Scientist: A lone phenylalanine sits among the lysines, glutamates and aliphatic side chains of a helical site on our target, the rubrerythrin diiron-binding domain-containing protein from a candidate division WOR-3 bacterium.

The target sequence is: MFTQSEIINIAVAVEESGFEFYKEAEKIAPKELKEVFEFLAKEEIKHKELFEEILRGLKGQEERRINDEDYEQYVKAIGHLAVFKKNELKEKIASLNTPEKIISFAIEMEITSINYYTFLLEVEPEKNRPLLNQIIAEERKHLKTLTGILEKLQK

The starting binder, a nanobody, is: QVQLQESGGGLVQTGGSLRLSCKASGRSRFIRLVAWSRQAPGKQREFVASIDTSDDTTYYSGSVKGRFTVSRDNAKETVYLQMNDLKPEDSAVYYCAATLAYVDPYDLEEYTYWGRGTQVTVSS

The two are predicted to dock like this:
């Protein structure tokens, strides 16, 4: 059973993992892709700060609980798939030994974020929906950027 | 380290035409969007036109739609702005801008690479 604070903290962790991934990818990327990864890293920090703002709005308030077993299993799966410790992330990136593999993994991360934030639309108060829709739209632009790059790398 | 260089500006009479070129060099194969902007003395920089290099979709400000055409020669990595039926109001320094990320094609603040500009002067 998860509180609202717990499900938003997972979103913060997802964005932090995305930021750390793009920072590490930038270090090993071909020069032509470094600025893209720098841009995407900045976008992840922006989204992290927006989720942290939601958390600050919950302080000192009674938190409702998500009492649905399927949602509990889903949230646990997202935490497992999309949240990385720093050392795990460095090892993961080292195993992605081509630009195509790095971009493909980035695409998977963006899809996972969109999936989780779409779930948040179902469980968050109506007042948070405009912000969530903005974040989802921005993640979709990131996906367009990454898929365009992957297509050019595969030519 | 994408570098942009505009050319083709000059003096032209009202009703005339000019073709501007924006040549990209460096790591230009990943450029996603290219935009043209302009700035007249004492005015804010404004969006003119842009092109998405993935599918050649084009975007125009209302003030130039129907008169200006943006196009691309992807073999040379050059973007053109064909300006027809020019008016004195079109007089400005024209700038080419580019970004590697997919962003709002109309939002100049999201473009990261900028050229030095080329002057267009439309005489009465």

Numbering is sequential along each chain, with no antibody scheme. What evidence do we have?

Colleague: The structures and binding outcomes are all predictions, with no measurements behind them.

Scientist: If F30W goes into the binder, is the complex more or less stable?

Colleague: Far less stable, as predicted. In CDR1, Phe30 nestles against the target's Glu32, Leu33, Ile149, Lys152 and Leu153. Tryptophan yields no reliable pose, perhaps because its double ring is too large for that space. The starting design remains the parent sequence.

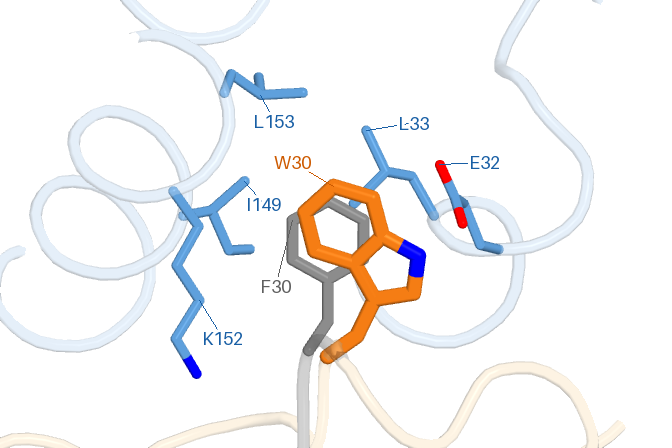
F30W is laid onto the earlier pose, with the old side chain gray, the new one orange, and target Glu32, Leu33, Ile149, Lys152 and Leu153 blue. Throughout, dashed lines are the polar contacts of just the one model drawn; the discussion ignores those that don't recur across predictions.

Scientist: By your best estimate, does S54F strengthen, weaken or preserve binding?

Colleague: It strengthens it, by this estimate. Ser54 in CDR2 has no lasting contact, whereas phenylalanine lies against target Gly148 and Glu151. Glycine leaves an open patch on a helix, which a flat ring can plausibly cover. Binder Arg32 also settles against target Lys144, despite their like charges. S54F joins the parent sequence.

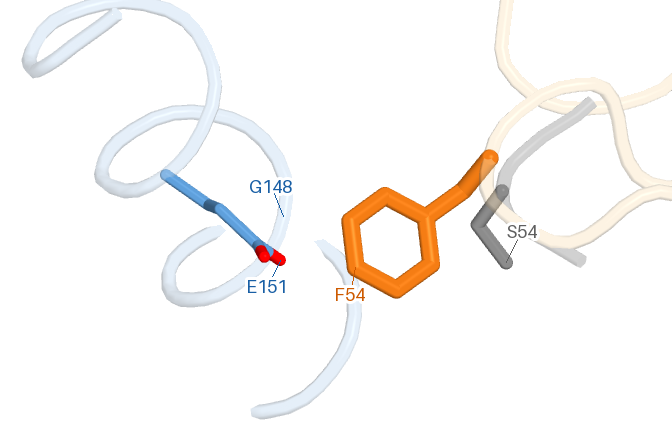
S54F is shown with target Gly148 and Glu151.

Scientist: In short, what is the expected effect of R27E?

Colleague: Essentially no effect on binding is expected. In this parent, CDR1's Arg27 has no steady partner. Glutamate rests against target Lys31 and forms a salt bridge, while binder Arg29 gains a hydrogen bond to the backbone of target Lys152. These polar contacts may only just repay the cost of shedding water. The parent keeps arginine at this step.

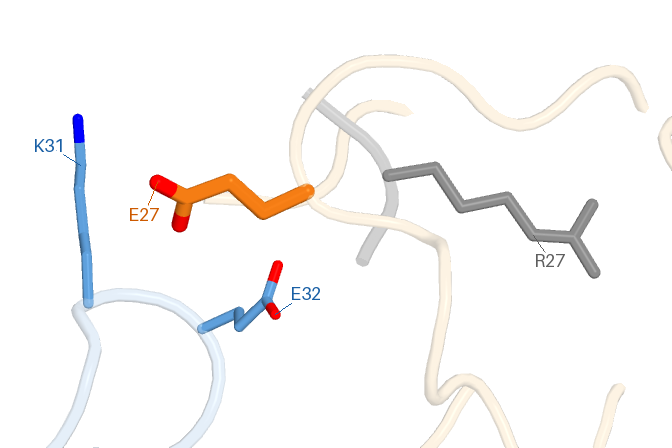
R27E is shown with target Lys31 and Glu32.

Scientist: Would Y102I make the complex more or less stable?

Colleague: Much less stable, in the prediction. Tyr102 in CDR3 lies against target Lys141 and Lys144 and makes a backbone hydrogen bond to Thr145. The isoleucine variant cannot be placed with confidence. A short, branched side chain probably cannot span the lysines' hydrocarbon stems as the ring does, so tyrosine stays.

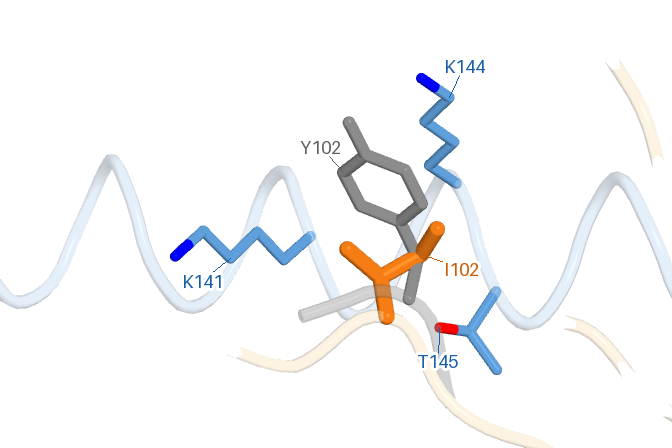
Y102I is shown with target Lys141, Lys144 and Thr145.

Scientist: Does V103Y strengthen, weaken or preserve binding?

Colleague: It weakens it greatly, by this estimate. Val103 in CDR3 only grazes target Phe39 and Lys141, yet tyrosine leaves no dependable pose. The ring may crowd the interface or bend the loop, since light contact need not mean spare room. Valine stays.

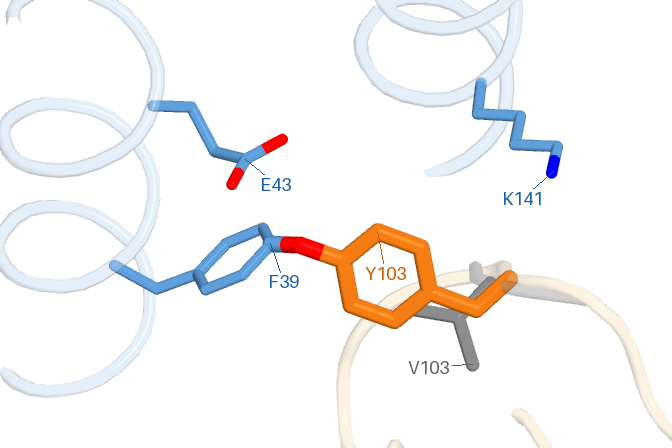
V103Y is shown with target Phe39, Glu43 and Lys141.

Scientist: What should I expect from F30I?

Colleague: It is expected to diminish binding sharply. Isoleucine is hydrophobic too, but no convincing pose replaces the fit of binder Phe30 against target Leu33, Ile149 and Leu153. That suggests shape matters as well as greasiness. The mutation is dropped.

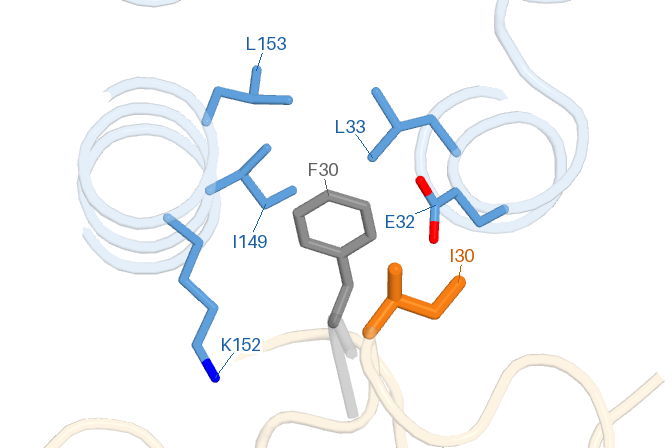
F30I is laid onto the earlier pose beside target Glu32, Leu33, Ile149, Lys152 and Leu153.

Scientist: With A101L, is the complex more or less stable?

Colleague: More stable, as modelled. Ala101 in CDR3 touches only target Phe39, while leucine reaches Val36 as well. Its binder neighbor Leu100 adds contact with target Glu35. The longer side chain likely buries more of this hydrophobic helix face, and A101L is carried forward.

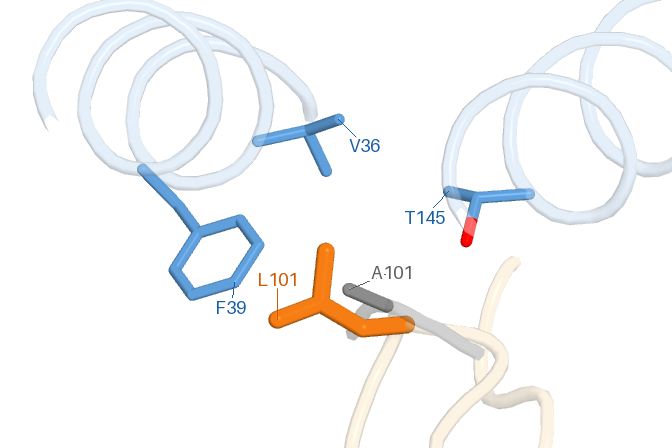
A101L is shown with target Val36, Phe39 and Thr145.

Scientist: What is your best estimate for R32P?

Colleague: It greatly weakens predicted binding. Arg32 in CDR1 leans on target Lys144 and hydrogen-bonds to its backbone, although the two positive charges sit close. Proline would remove that repulsion, but it cannot donate a hydrogen bond and it constrains the loop. Either could explain why no trustworthy pose emerges. Arginine stays.

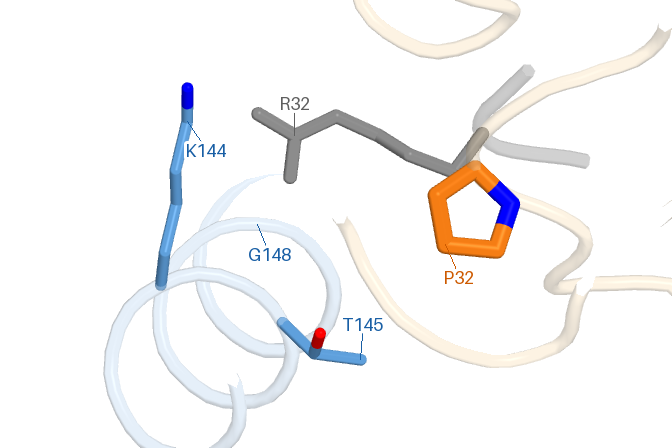
R32P is shown with target Lys144, Thr145 and Gly148.

Scientist: Briefly, what is the expected effect of T112Q?

Colleague: It is expected to enhance binding. Thr112 in CDR3 merely brushes target Glu35, whereas glutamine reaches Phe39. Binder Tyr113 also gains contact with that ring, and Arg29 replaces Arg27 in packing against target Glu32. Fuller coverage of Phe39 may be the benefit. T112Q enters the parent sequence.

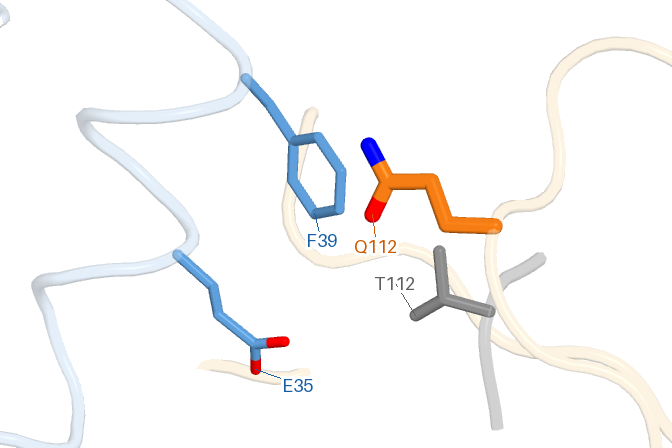
T112Q is shown with target Glu35 and Phe39.

Scientist: If R27E goes into this parent, is the complex more or less stable?

Colleague: More stable, the prediction says. Binder Arg27 has no steady contact, while glutamate lies against target Lys31 and Glu32. It makes no salt bridge here and sits near the like charge of target Glu35, and binder Arg29 loses its packing against Glu32. The contacts do not readily explain the gain, but a mutation can evidently fare differently in another parent. R27E is kept.

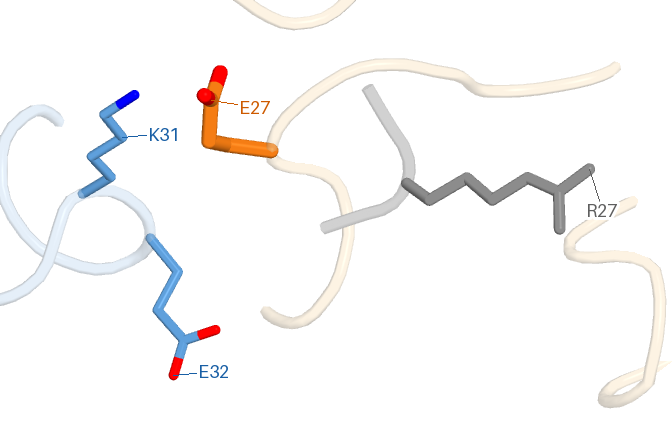
R27E is shown with target Lys31 and Glu32, the old binder laid onto the new pose.

Scientist: Would you estimate that F54N strengthens, weakens or preserves binding?

Colleague: It weakens it severely, by this estimate. Binder Phe54 now covers target Gly148 and Lys152, and asparagine gives no reliable placement. A small polar amide is probably a poor substitute for that broad surface. Phenylalanine stays.

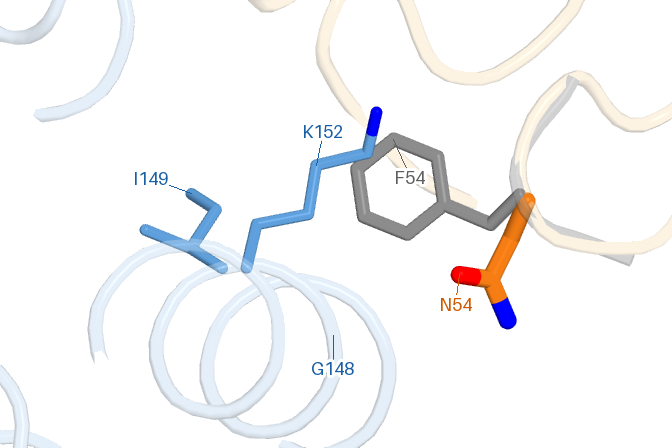
F54N is laid onto the earlier pose beside target Gly148, Ile149 and Lys152.

Scientist: What is the short answer for Q112R?

Colleague: It is expected to diminish binding. Binder position 112 trades target Phe39 for packing and a salt bridge with Glu35. Elsewhere, binder Phe54 gains contact with target Glu151 and two like-charge pairings disappear, but binder Arg29 loses its salt bridge to target Glu32. The losses apparently outweigh the gains, so glutamine stays.

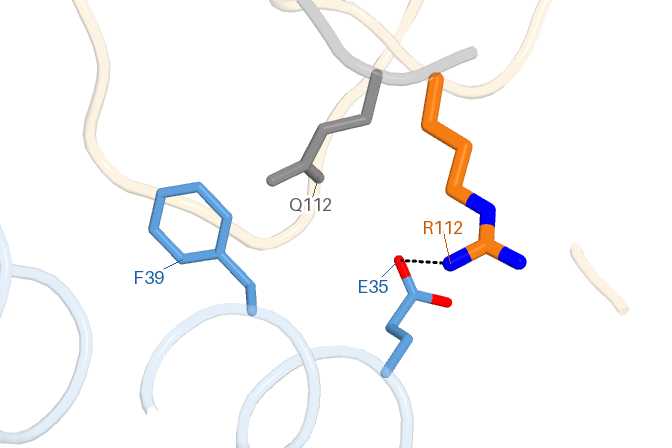
Q112R is shown with target Glu35 and Phe39.

Scientist: Would the complex be more or less stable with Q112V?

Colleague: Far less stable, as computed. Binder Gln112 reaches target Phe39, but valine holds no steady contact and the nanobody sits differently. Valine may simply be too short, like the original threonine. The parent sequence is unchanged.

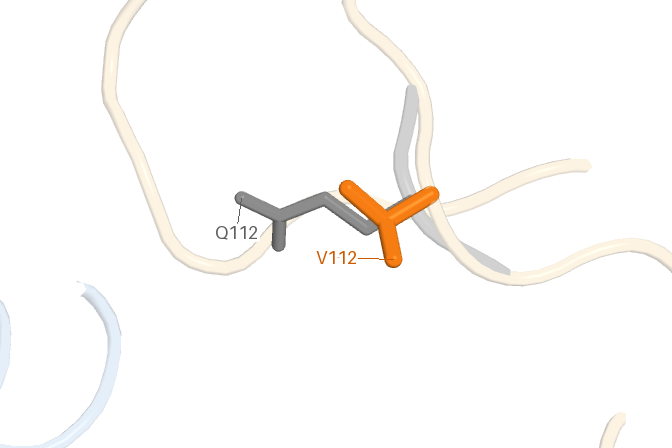
Q112V is shown with the old binder laid onto the new pose and no target residue near enough to draw.

Scientist: How do you estimate D104R affects binding?

Colleague: It weakens predicted binding greatly. Asp104 in CDR3 only skims target Lys141, while arginine finds no lasting partner and the pose changes. Reversing the charge near that lysine could cause repulsion or reshape the loop, though so faint a contact cannot settle the cause. Aspartate stays.

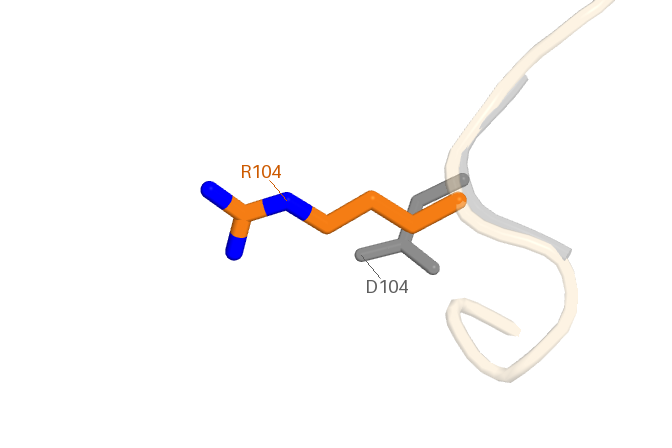
D104R is shown with the old binder laid onto the new pose and no target residue within drawing range.

Scientist: What effect is expected from F30H?

Colleague: It is expected to diminish binding sharply. Histidine keeps a flat ring at binder position 30, yet no credible pose results. Being smaller and more polar than phenylalanine, it probably suits target Leu33, Ile149 and Leu153 poorly. The mutation is dropped.

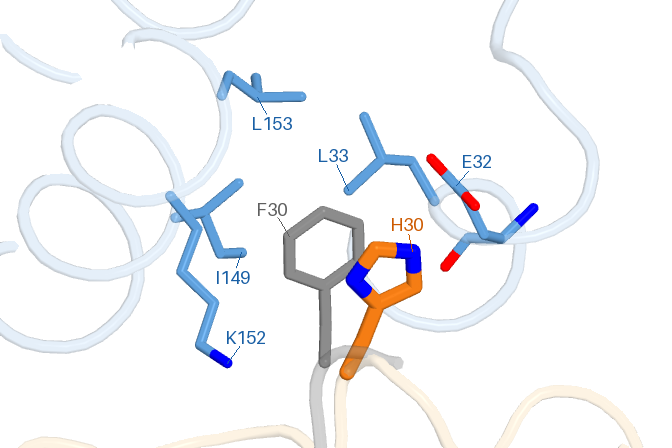
F30H is laid onto the earlier pose beside target Glu32, Leu33, Ile149, Lys152 and Leu153.

Scientist: If F54S goes in, is the complex more or less stable?

Colleague: Much less stable, as predicted. Returning to serine removes the binder ring's contacts with target Gly148 and Lys152, and binder Arg32 no longer rests against target Lys144. This mirrors the S54F step, suggesting that the ring also helps seat Arg32. Phenylalanine stays.

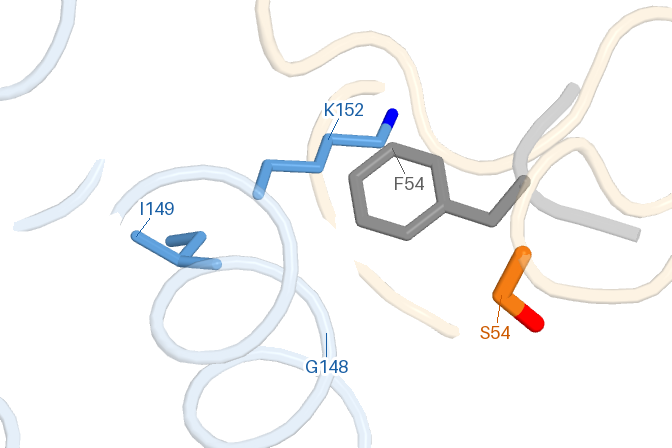
F54S is shown with target Gly148, Ile149 and Lys152.

Scientist: Which design is best overall?

Colleague: The one carrying R27E, S54F, A101L and T112Q. It is predicted to bind far better than the start, with a confidently modelled interface.

Its sequence is: QVQLQESGGGLVQTGGSLRLSCKASGESRFIRLVAWSRQAPGKQREFVASIDTFDDTTYYSGSVKGRFTVSRDNAKETVYLQMNDLKPEDSAVYYCAATLLYVDPYDLEEYQYWGRGTQVTVSS

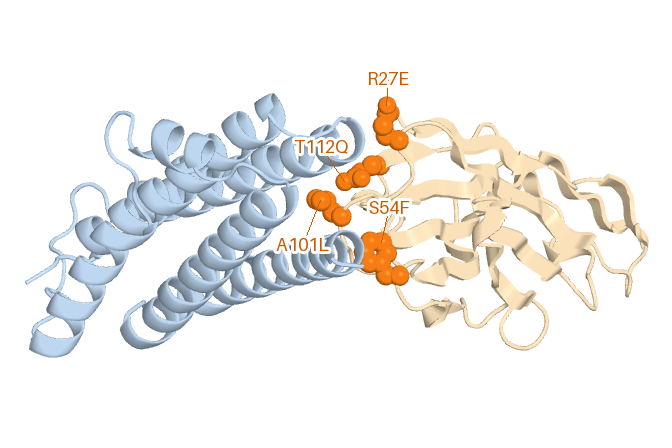
The final complex shows the target in pale blue and the binder in pale orange, with side chains that differ from the start as orange spheres.

Scientist: What does this target want from a binder?

Colleague: The predictions favor well-fitted rings in all three binder loops: Phe30 against target Leu33, Ile149 and Leu153, Phe54 over Gly148 and Lys152, and Tyr102 along Lys141 and Lys144. They also favor surrounding target Phe39, using a larger aliphatic side chain at binder position 101 and a long neutral one at 112, alongside Leu100 and Tyr113.

The binder's polar links run from Arg29 to target Glu32, from Arg32 to the backbone of target Lys144, and from Tyr113 to target Glu35. Glutamate at binder position 27 helps only in the later parent.

On the binder, the predictions argue against replacing those three rings, even with tryptophan or histidine at 30. They also disfavor proline at 32, tyrosine at 103, arginine at 104, and valine or arginine at 112. In these steps, added packing is a better guide to predicted binding than a new salt bridge.